User: The target is barstar, the inhibitor of the ribonuclease barnase, from Deinococcus humi: MTARDKHLRFDLDARVMTTEKEFHSEIAGKMSFPSSYGGGMNALFDVLTDLAWFDFDSLEVNIQNSIFLLVDEPPELRRTLQEVLNDVSQYWSQPLELGEAWDHPAIEFKVTYAAYQLDLL
The starting design is a nanobody: DVQLQESGGGSVQAGGSLTLSCTASGLTTSRNIFGWYRQAPGKERELIATITSRGTRIYKDSVQGRFIITRDNTGDNTKSTVTLQMNRLKPEDTAVYYCNTFDIDTKKETWGQGTRVTVSS

Computed backbone of the complex, before any changes:
């Protein structure tokens, strides 16, 4: 493994993601999701655990101005989104070693929240 | 072009109240986020209160319950007044206070020139 330093970073501004519809539209555009992506939390998990159109050794999604994230939605939706993103990180942290073409090593998939900390309390 | 005019700054004793006003003119859309930021000497500018285009209000923890942001879009969508009512002021609230607007569609930010608030002990 001689080129193991390919790190992808995607910056998402939560000021344009105050509703769920806006979130799905923004992340789909920024991360080049397939045109078949219709949104929804299950589809989000599926596409983020695929990412076959990228070549990477680690990946970061940085949510900027995160105090605005889904702020125009019920609070439980924001919690659901965070859980989905944590589940994606957990998926990539486990190597897939079945002897198949879609195998992958353990990969750091990291979601960070920047500026105006989320109110997690 | 959008222009922001802050007013209402001044000196007040701890425990007092002050009302800041921000008049926005030249707006071409209703899809704006308005915010009040402050910058104390030697510190970085920080967001303290914001109101989304849908009317959701968000406060920094240190001002929650003491500060109230309101927005009044009087008749004409080209003009808006955003107010920050500051109660139970503390010396640590001493700063220059800035009004800000963010156009959700163009991602353009506009800043006012600031108004100084001094809270003496």
């Amino acid at each position: 493994m001689t080129a193991r330093d390919k790190h992808l970073r995607f910056d998402l501004d939560a000021r344009v993601m105050t509703t769920e519809k806006e979130f799905h539209s923004e992340i789909a555009g920024k991360m080049s999701f397939p045109s078949s992506y219709g949104g929804g939390m299950n589809a989000l998990f599926d596409v983020l655990t695929d990412l076959a159109w990228f070549d990477f050794d680690s990946l970061e999604v940085n949510i900027q101005n995160s105090i605005f994230l889904l702020v125009d939605e019920p609070p439980e939706l924001r919690r659901t989104l965070q859980e989905v993103l944590n589940d994606v990180s957990q998926y990539w942290s486990q190597p897939l070693e079945l002897g198949e073409a879609w195998d992958h090593p353990a990969i750091e998939f990291k979601v960070t929240y920047a500026a105006y900390q989320l109110d997690l309390l | 072009d959008v222009q922001l005019q802050e007013s209402g700054g001044g000196s007040v004793q701890a425990g007092g109240s002050l009302t800041l006003s921000c008049t926005a003119s030249g707006l071409t859309t209703s899809r704006n986020i308005f915010g009040w930021y402050r910058q104390a000497p030697g510190k970085e500018r920080e967001l303290i209160a914001t109101i989304t285009s849908r009317g959701t209000r968000i406060y920094k923890d240190s001002v929650q319950g003491r500060f109230i942001i309101t927005r009044d879009n009087t008749g004409d969508n080209t003009k808006s007044t955003v107010t920050l009512q500051m109660n139970r002021l503390k010396p640590e609230d001493t700063a220059v206070y800035y009004c800000n607007t963010f156009d959700i569609d163009t991602k353009k930010e506009t800043w006012g020139q600031g108004t100084r608030v001094t809270v003496s002990s």
How does it sit?

Expert: Every structure and outcome here is a computed prediction, with no laboratory measurement behind it. Numbering runs sequentially along each chain, without an antibody scheme.

The binder's CDR2 lies along target Ile67, Phe68, Val71 and Asp72, with Thr52 and Thr56 hydrogen bonding to the aspartate. In CDR1, Arg31 forms a salt bridge with target Glu22, and Ile33 rests on target Arg15 and Phe68. CDR3 covers target Arg15 and Val16 and reaches Glu26, while framework Leu47 touches target Phe68 and Tyr116.

User: The first round puts glutamine in place of the binder's Arg31 and threonine in place of Glu109. Does it lose affinity?

Expert: No, it is predicted to gain affinity, and it becomes the parent, the design that further changes build on. Gln31 gives up the salt bridge to target Glu22 and finds no steady partner. Position 109 trades its salt bridge with target Arg15 for a hydrogen bond and packing with target Asp119, whose backbone also bonds to binder Trp111. A neutral side chain may suit that acidic neighbor, but neither change is tested alone.

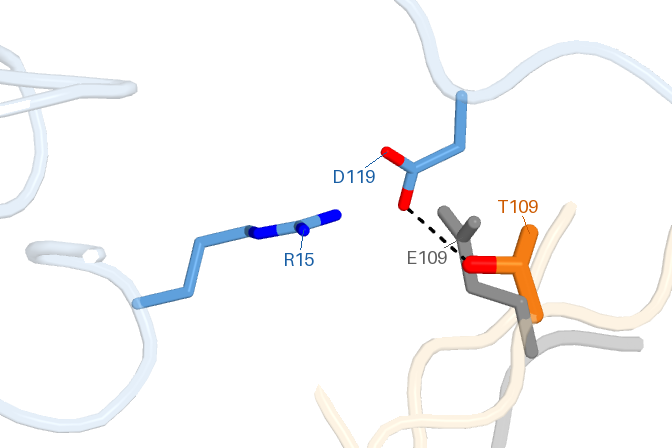
Threonine in place of Glu109 near target Arg15 and Asp119, with the old side chain gray, the new one orange and target residues blue. Only one of the repeated predictions is pictured each time, with dashes for its possible hydrogen bonds; the text follows the consensus of the predictions, so the two can differ.

User: How does tyrosine in place of Arg54, with arginine in place of Thr109, stack up against the parent?

Expert: Far behind in predicted binding, with no reliable placement on the target. In this parent, Arg54 touches target Thr19 and forms salt bridges with Glu22 and Asp72, which tyrosine cannot do. Arginine may also be too long for threonine's spot against target Asp119. Either could be responsible.

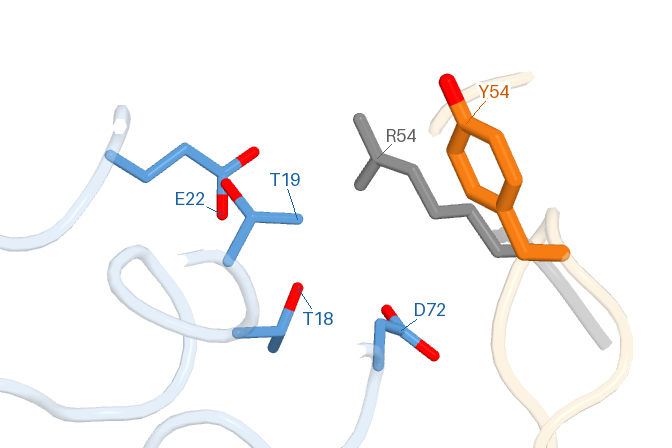
Tyrosine in place of Arg54, laid onto the parent's pose, with target Thr18, Thr19, Glu22 and Asp72.

User: What's the effect of asparagine in place of Thr56, aspartate in place of Ile58 and arginine in place of Ile104?

Expert: Strongly negative, as modelled. Arg104 leaves target Val16 for bonds to Thr18, Glu22 and the Arg15 backbone, while binder Arg54 loses Glu22. Asn56 keeps the hydrogen bond to target Asp72 but drops Val71. Where Ile58 lies against target Ile67, Phe68 and Val71, aspartate only grazes Ile67. A charge on that greasy patch is a plausible cost, though the changes cannot be separated.

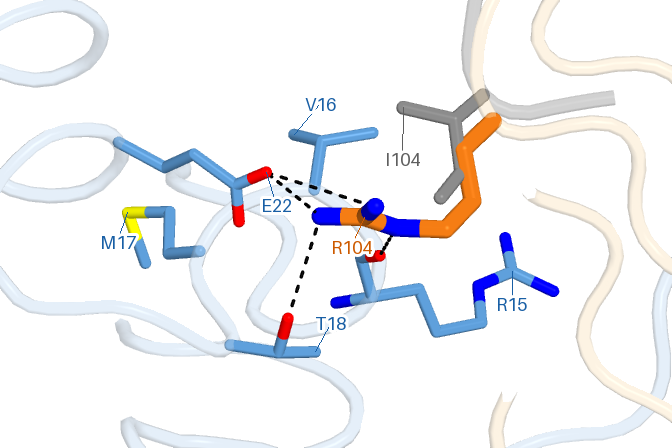
Arginine in place of Ile104, with target Arg15, Val16, Met17, Thr18 and Glu22.

User: Does tyrosine in place of Phe102, in CDR3, weaken or strengthen the grip?

Expert: It weakens the predicted grip greatly. Phenylalanine packs against target Arg15 and Val16, whereas tyrosine keeps only Arg15, and binder Leu47 loses a backbone hydrogen bond to target Tyr116. The only addition is a hydroxyl, which suggests a closely fitted site.

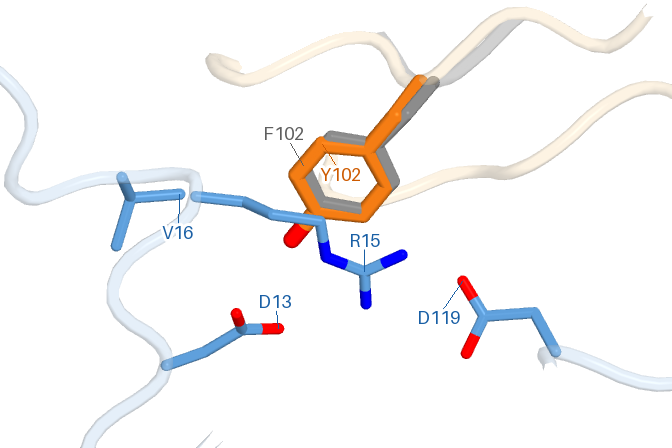
Tyrosine in place of Phe102, with target Asp13, Arg15, Val16 and Asp119.

User: With leucine in place of Ile33 and phenylalanine in place of Ile104, does the binder lose affinity?

Expert: Yes, predicted affinity falls. Leu33 keeps target Arg15 and Phe68, and Phe104 adds target Arg15 to the existing Val16 contact. Binder Ile58 slips off target Ile67, but the contacts offer no clear explanation.

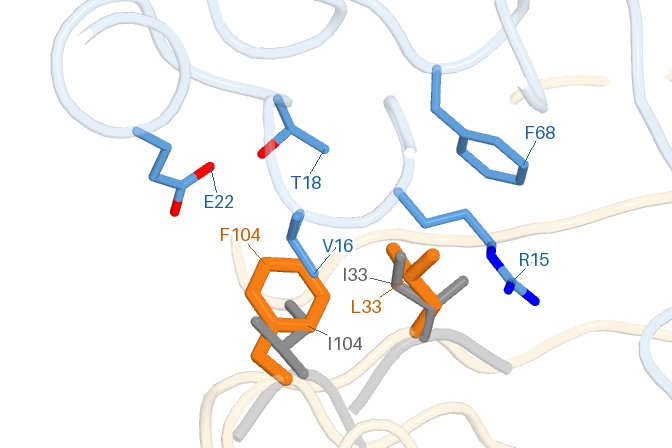
Phenylalanine in place of Ile104 and leucine in place of Ile33, with target Arg15, Val16, Thr18, Glu22 and Phe68.

User: How does asparagine in place of Arg54 compare with the parent?

Expert: It falls behind in modelled binding. Asparagine touches and hydrogen bonds to target Asp72, but gives up Thr19 and the salt bridges to Glu22 and Asp72. With glutamine at binder position 31, target Glu22 now lacks a positive partner, which may account for the loss.

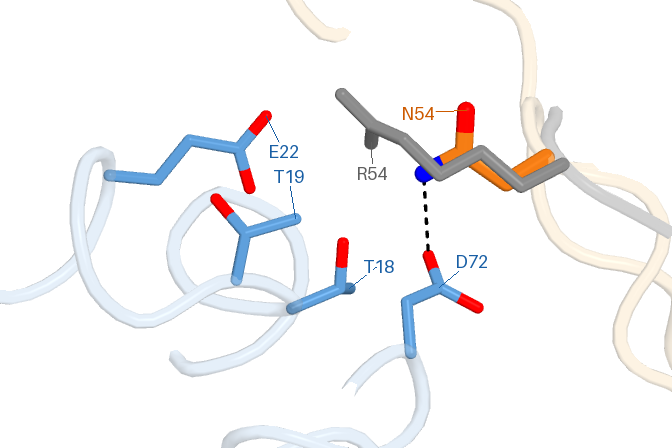
Asparagine in place of Arg54, with target Thr18, Thr19, Glu22 and Asp72.

User: What's the effect of glutamine in place of Ile104?

Expert: Positive for predicted binding, so this becomes the parent. The CDR3 residue exchanges packing on target Val16 for a hydrogen bond to the backbone of target Arg15. Its amide probably satisfies a polar group that isoleucine cannot, while binder Phe102 and Lys107 still cover the valine.

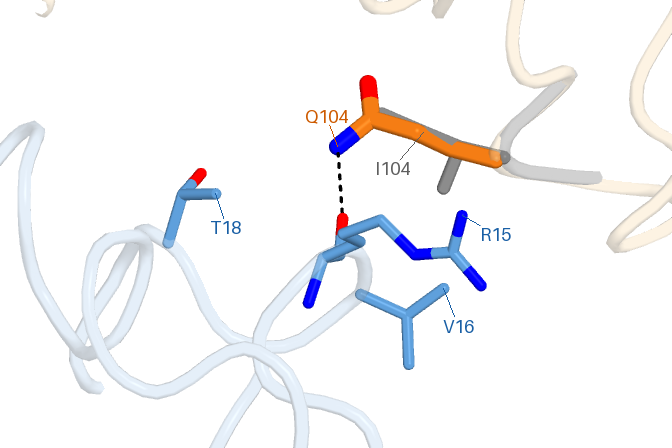
Glutamine in place of Ile104, with target Arg15, Val16 and Thr18.

User: Does isoleucine in place of Phe102 tighten or loosen the hold?

Expert: The computed hold is far looser. Like tyrosine, isoleucine keeps target Arg15 and loses Val16, and a new contact between binder Arg45 and target Leu121 does not compensate. Being hydrophobic seems insufficient here; the ring's shape probably matters.

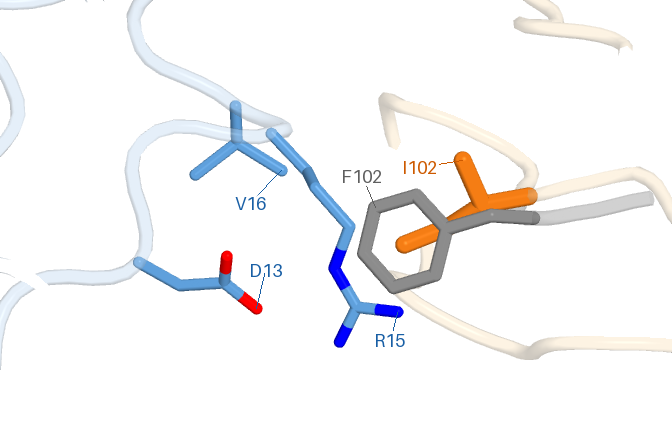
Isoleucine in place of Phe102, with target Asp13, Arg15 and Val16.

User: Take lysine in place of Thr52, methionine in place of Ile58 and isoleucine in place of Gln104. Is affinity lost?

Expert: Yes, the predicted loss is large, and no dependable binding arrangement emerges. The changes remove Thr52's hydrogen bond to target Asp72 and Gln104's to the target Arg15 backbone, and reshape the side chain on target Phe68 and Val71. Isoleucine at 104 is already the poorer option, but the other changes' shares are unknown.

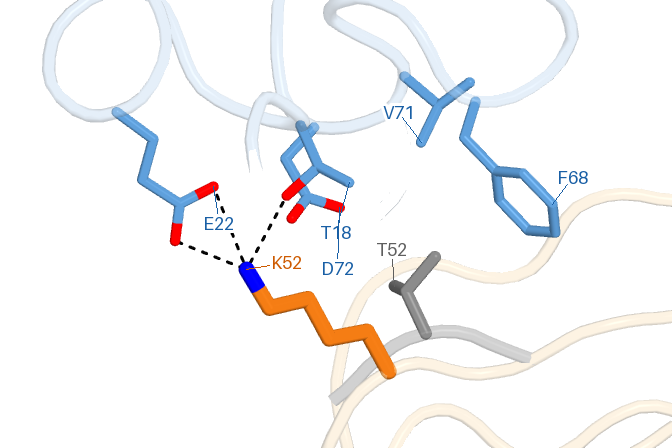
Lysine in place of Thr52, with target Thr18, Glu22, Phe68, Val71 and Asp72.

User: How do arginine in place of Gln31, leucine in place of Arg54 and arginine in place of Lys107 together stack up?

Expert: Ahead of the parent in predicted binding, and all are carried forward. Arg31 restores its salt bridge to target Glu22, while Leu54 keeps only arginine's packing on target Asp72. Arg107 behaves like the lysine, touching target Val16 and pairing with Glu26, close to the like-charged Lys30. Arg31 may free position 54 from needing a charge, though no single change can take the credit.

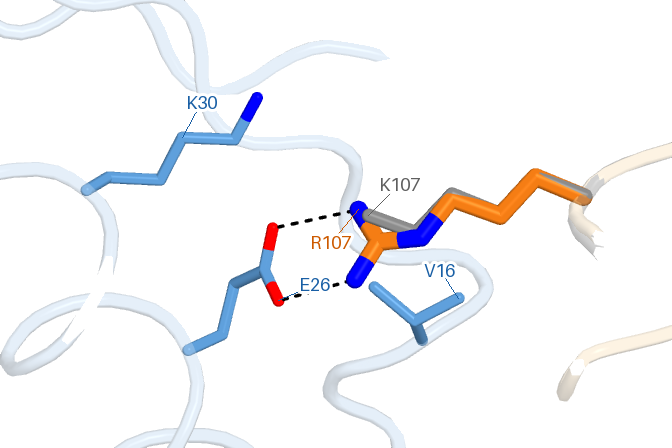
Arginine in place of Lys107, with target Val16, Glu26 and Lys30.

User: What's the effect of asparagine in place of Thr56 and glutamate in place of Phe102?

Expert: Sharply negative in the prediction, which leaves the binder's position uncertain. Thr56 normally touches target Val71 and bonds to Asp72. Glutamate could in principle pair with target Arg15, but it offers no ring to cover Val16. Earlier results make position 102 the likelier cause, without clearing Asn56.

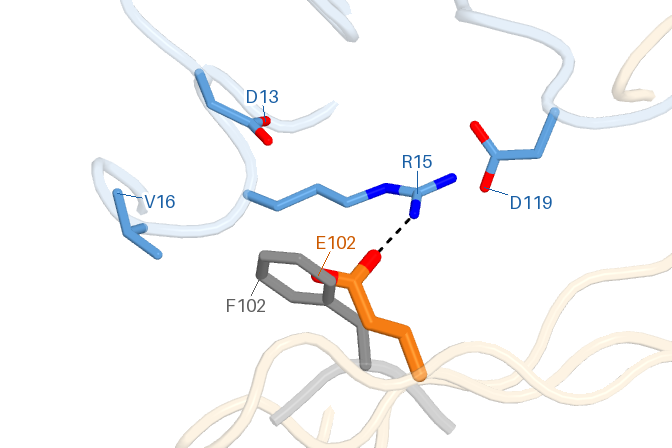
Glutamate in place of Phe102, with target Asp13, Arg15, Val16 and Asp119.

User: Does proline in place of Thr56 weaken or strengthen the grip?

Expert: It is expected to weaken it. Proline packs against target Val71 and Asp72 but has no hydroxyl to bond with the aspartate. Binder Thr52 also loses its packing on Asp72, although binder Ile58 regains target Ile67. The missing hydrogen bond probably outweighs the added contact.

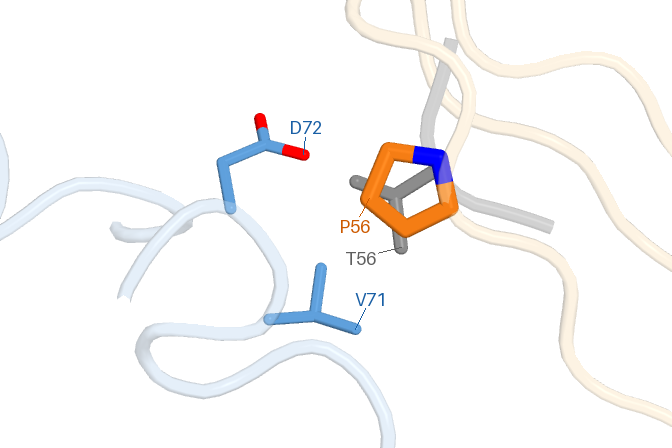
Proline in place of Thr56, with target Val71 and Asp72.

User: With asparagine in place of Ile33, phenylalanine in place of Gln104 and tyrosine in place of Arg107, does affinity drop?

Expert: Yes, steeply by prediction, and no trustworthy complex forms. A polar residue replaces the hydrophobic one on target Arg15 and Phe68, and the new rings can reproduce neither the bond to the target Arg15 backbone nor the salt bridge to Glu26. Any of these could contribute.

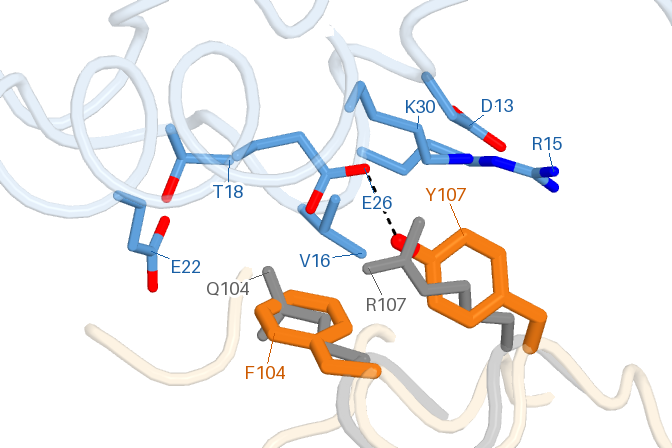
Tyrosine in place of Arg107 and phenylalanine in place of Gln104, with target Asp13, Arg15, Val16, Thr18, Glu22, Glu26 and Lys30.

User: Where does arginine in place of Phe102 stand against the parent?

Expert: Far behind in computed binding, with no settled pose. This change alone removes the ring from target Arg15 and Val16 and would bring a positive charge beside that arginine. Lost fit is the likely common thread at this position, perhaps worsened here by repulsion.

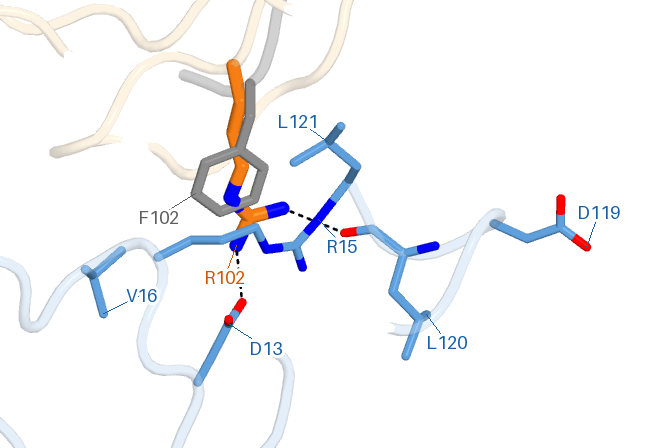
Arginine in place of Phe102, with target Asp13, Arg15, Val16, Asp119, Leu120 and Leu121.

User: And the effect of isoleucine in place of Leu54?

Expert: Neutral, as predicted, so the parent keeps leucine. Both side chains rest against target Asp72, suggesting that this contact is indifferent to where the chain branches.

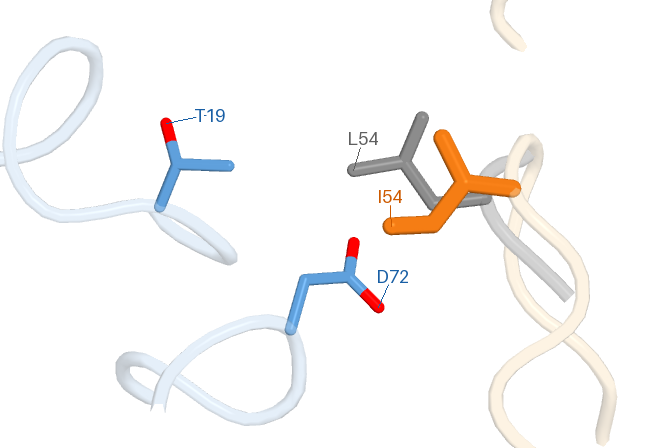
Isoleucine in place of Leu54, with target Thr19 and Asp72.

User: Do leucine in place of Thr52, isoleucine in place of Phe102 and glutamate in place of Gln104 weaken or strengthen the grip?

Expert: They weaken the modelled grip severely, leaving no credible pose. Leucine cannot hydrogen bond to target Asp72, and glutamate lacks the amide donor that probably serves the target Arg15 backbone. Ile102 is very costly alone, so little can be concluded about its companions.

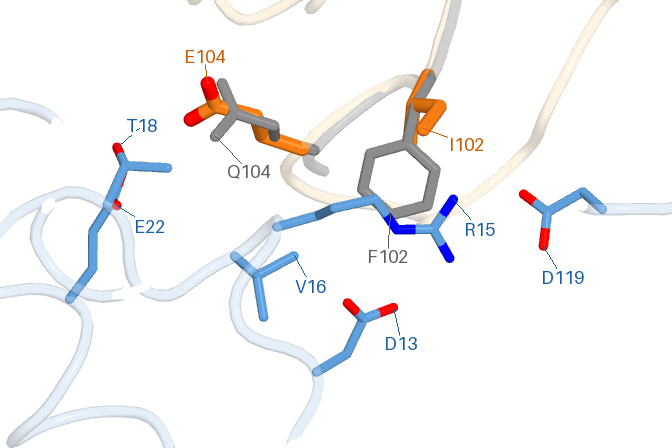
Glutamate in place of Gln104 and isoleucine in place of Phe102, laid onto the parent's pose, with target Asp13, Arg15, Val16, Thr18, Glu22 and Asp119.

User: Which design comes out best, and what does this target want?

Expert: The parent from round ten is best, with a confidently modelled interface and far better predicted binding than the start, from which it differs by Leu54, Gln104, Arg107 and Thr109: DVQLQESGGGSVQAGGSLTLSCTASGLTTSRNIFGWYRQAPGKERELIATITSLGTRIYKDSVQGRFIITRDNTGDNTKSTVTLQMNRLKPEDTAVYYCNTFDQDTRKTTWGQGTRVTVSS

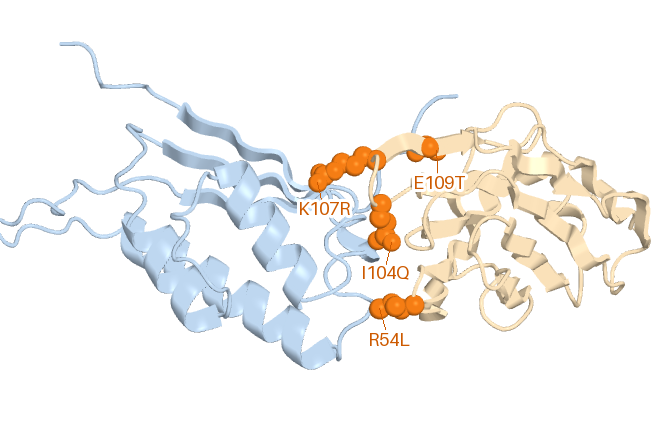
The whole final complex, with the target pale blue, the binder pale orange and side chains that differ from the start as orange spheres.

The predictions most clearly favor phenylalanine at binder position 102, over target Arg15 and Val16, and glutamine at 104, bonding to the Arg15 backbone. The best design also offers threonine hydroxyls at 52 and 56 to target Asp72, hydrophobic side chains at 33 and 58 to target Phe68, and arginines at 31 and 107 to target Glu22 and Glu26. With Arg31 present, leucine or isoleucine serves at 54. Binder Thr109 meets target Asp119, while framework Tyr37, Arg45, Leu47 and Trp111 hold the target's tail at Tyr116, Leu118 and Leu121.

The predictions argue against every tested replacement of binder Phe102, against proline at 56, and against asparagine at 54 when Arg31 is absent. Aspartate at 58, asparagine at 33 and longer side chains at 52 also look unfavorable, though that evidence comes only from combined changes.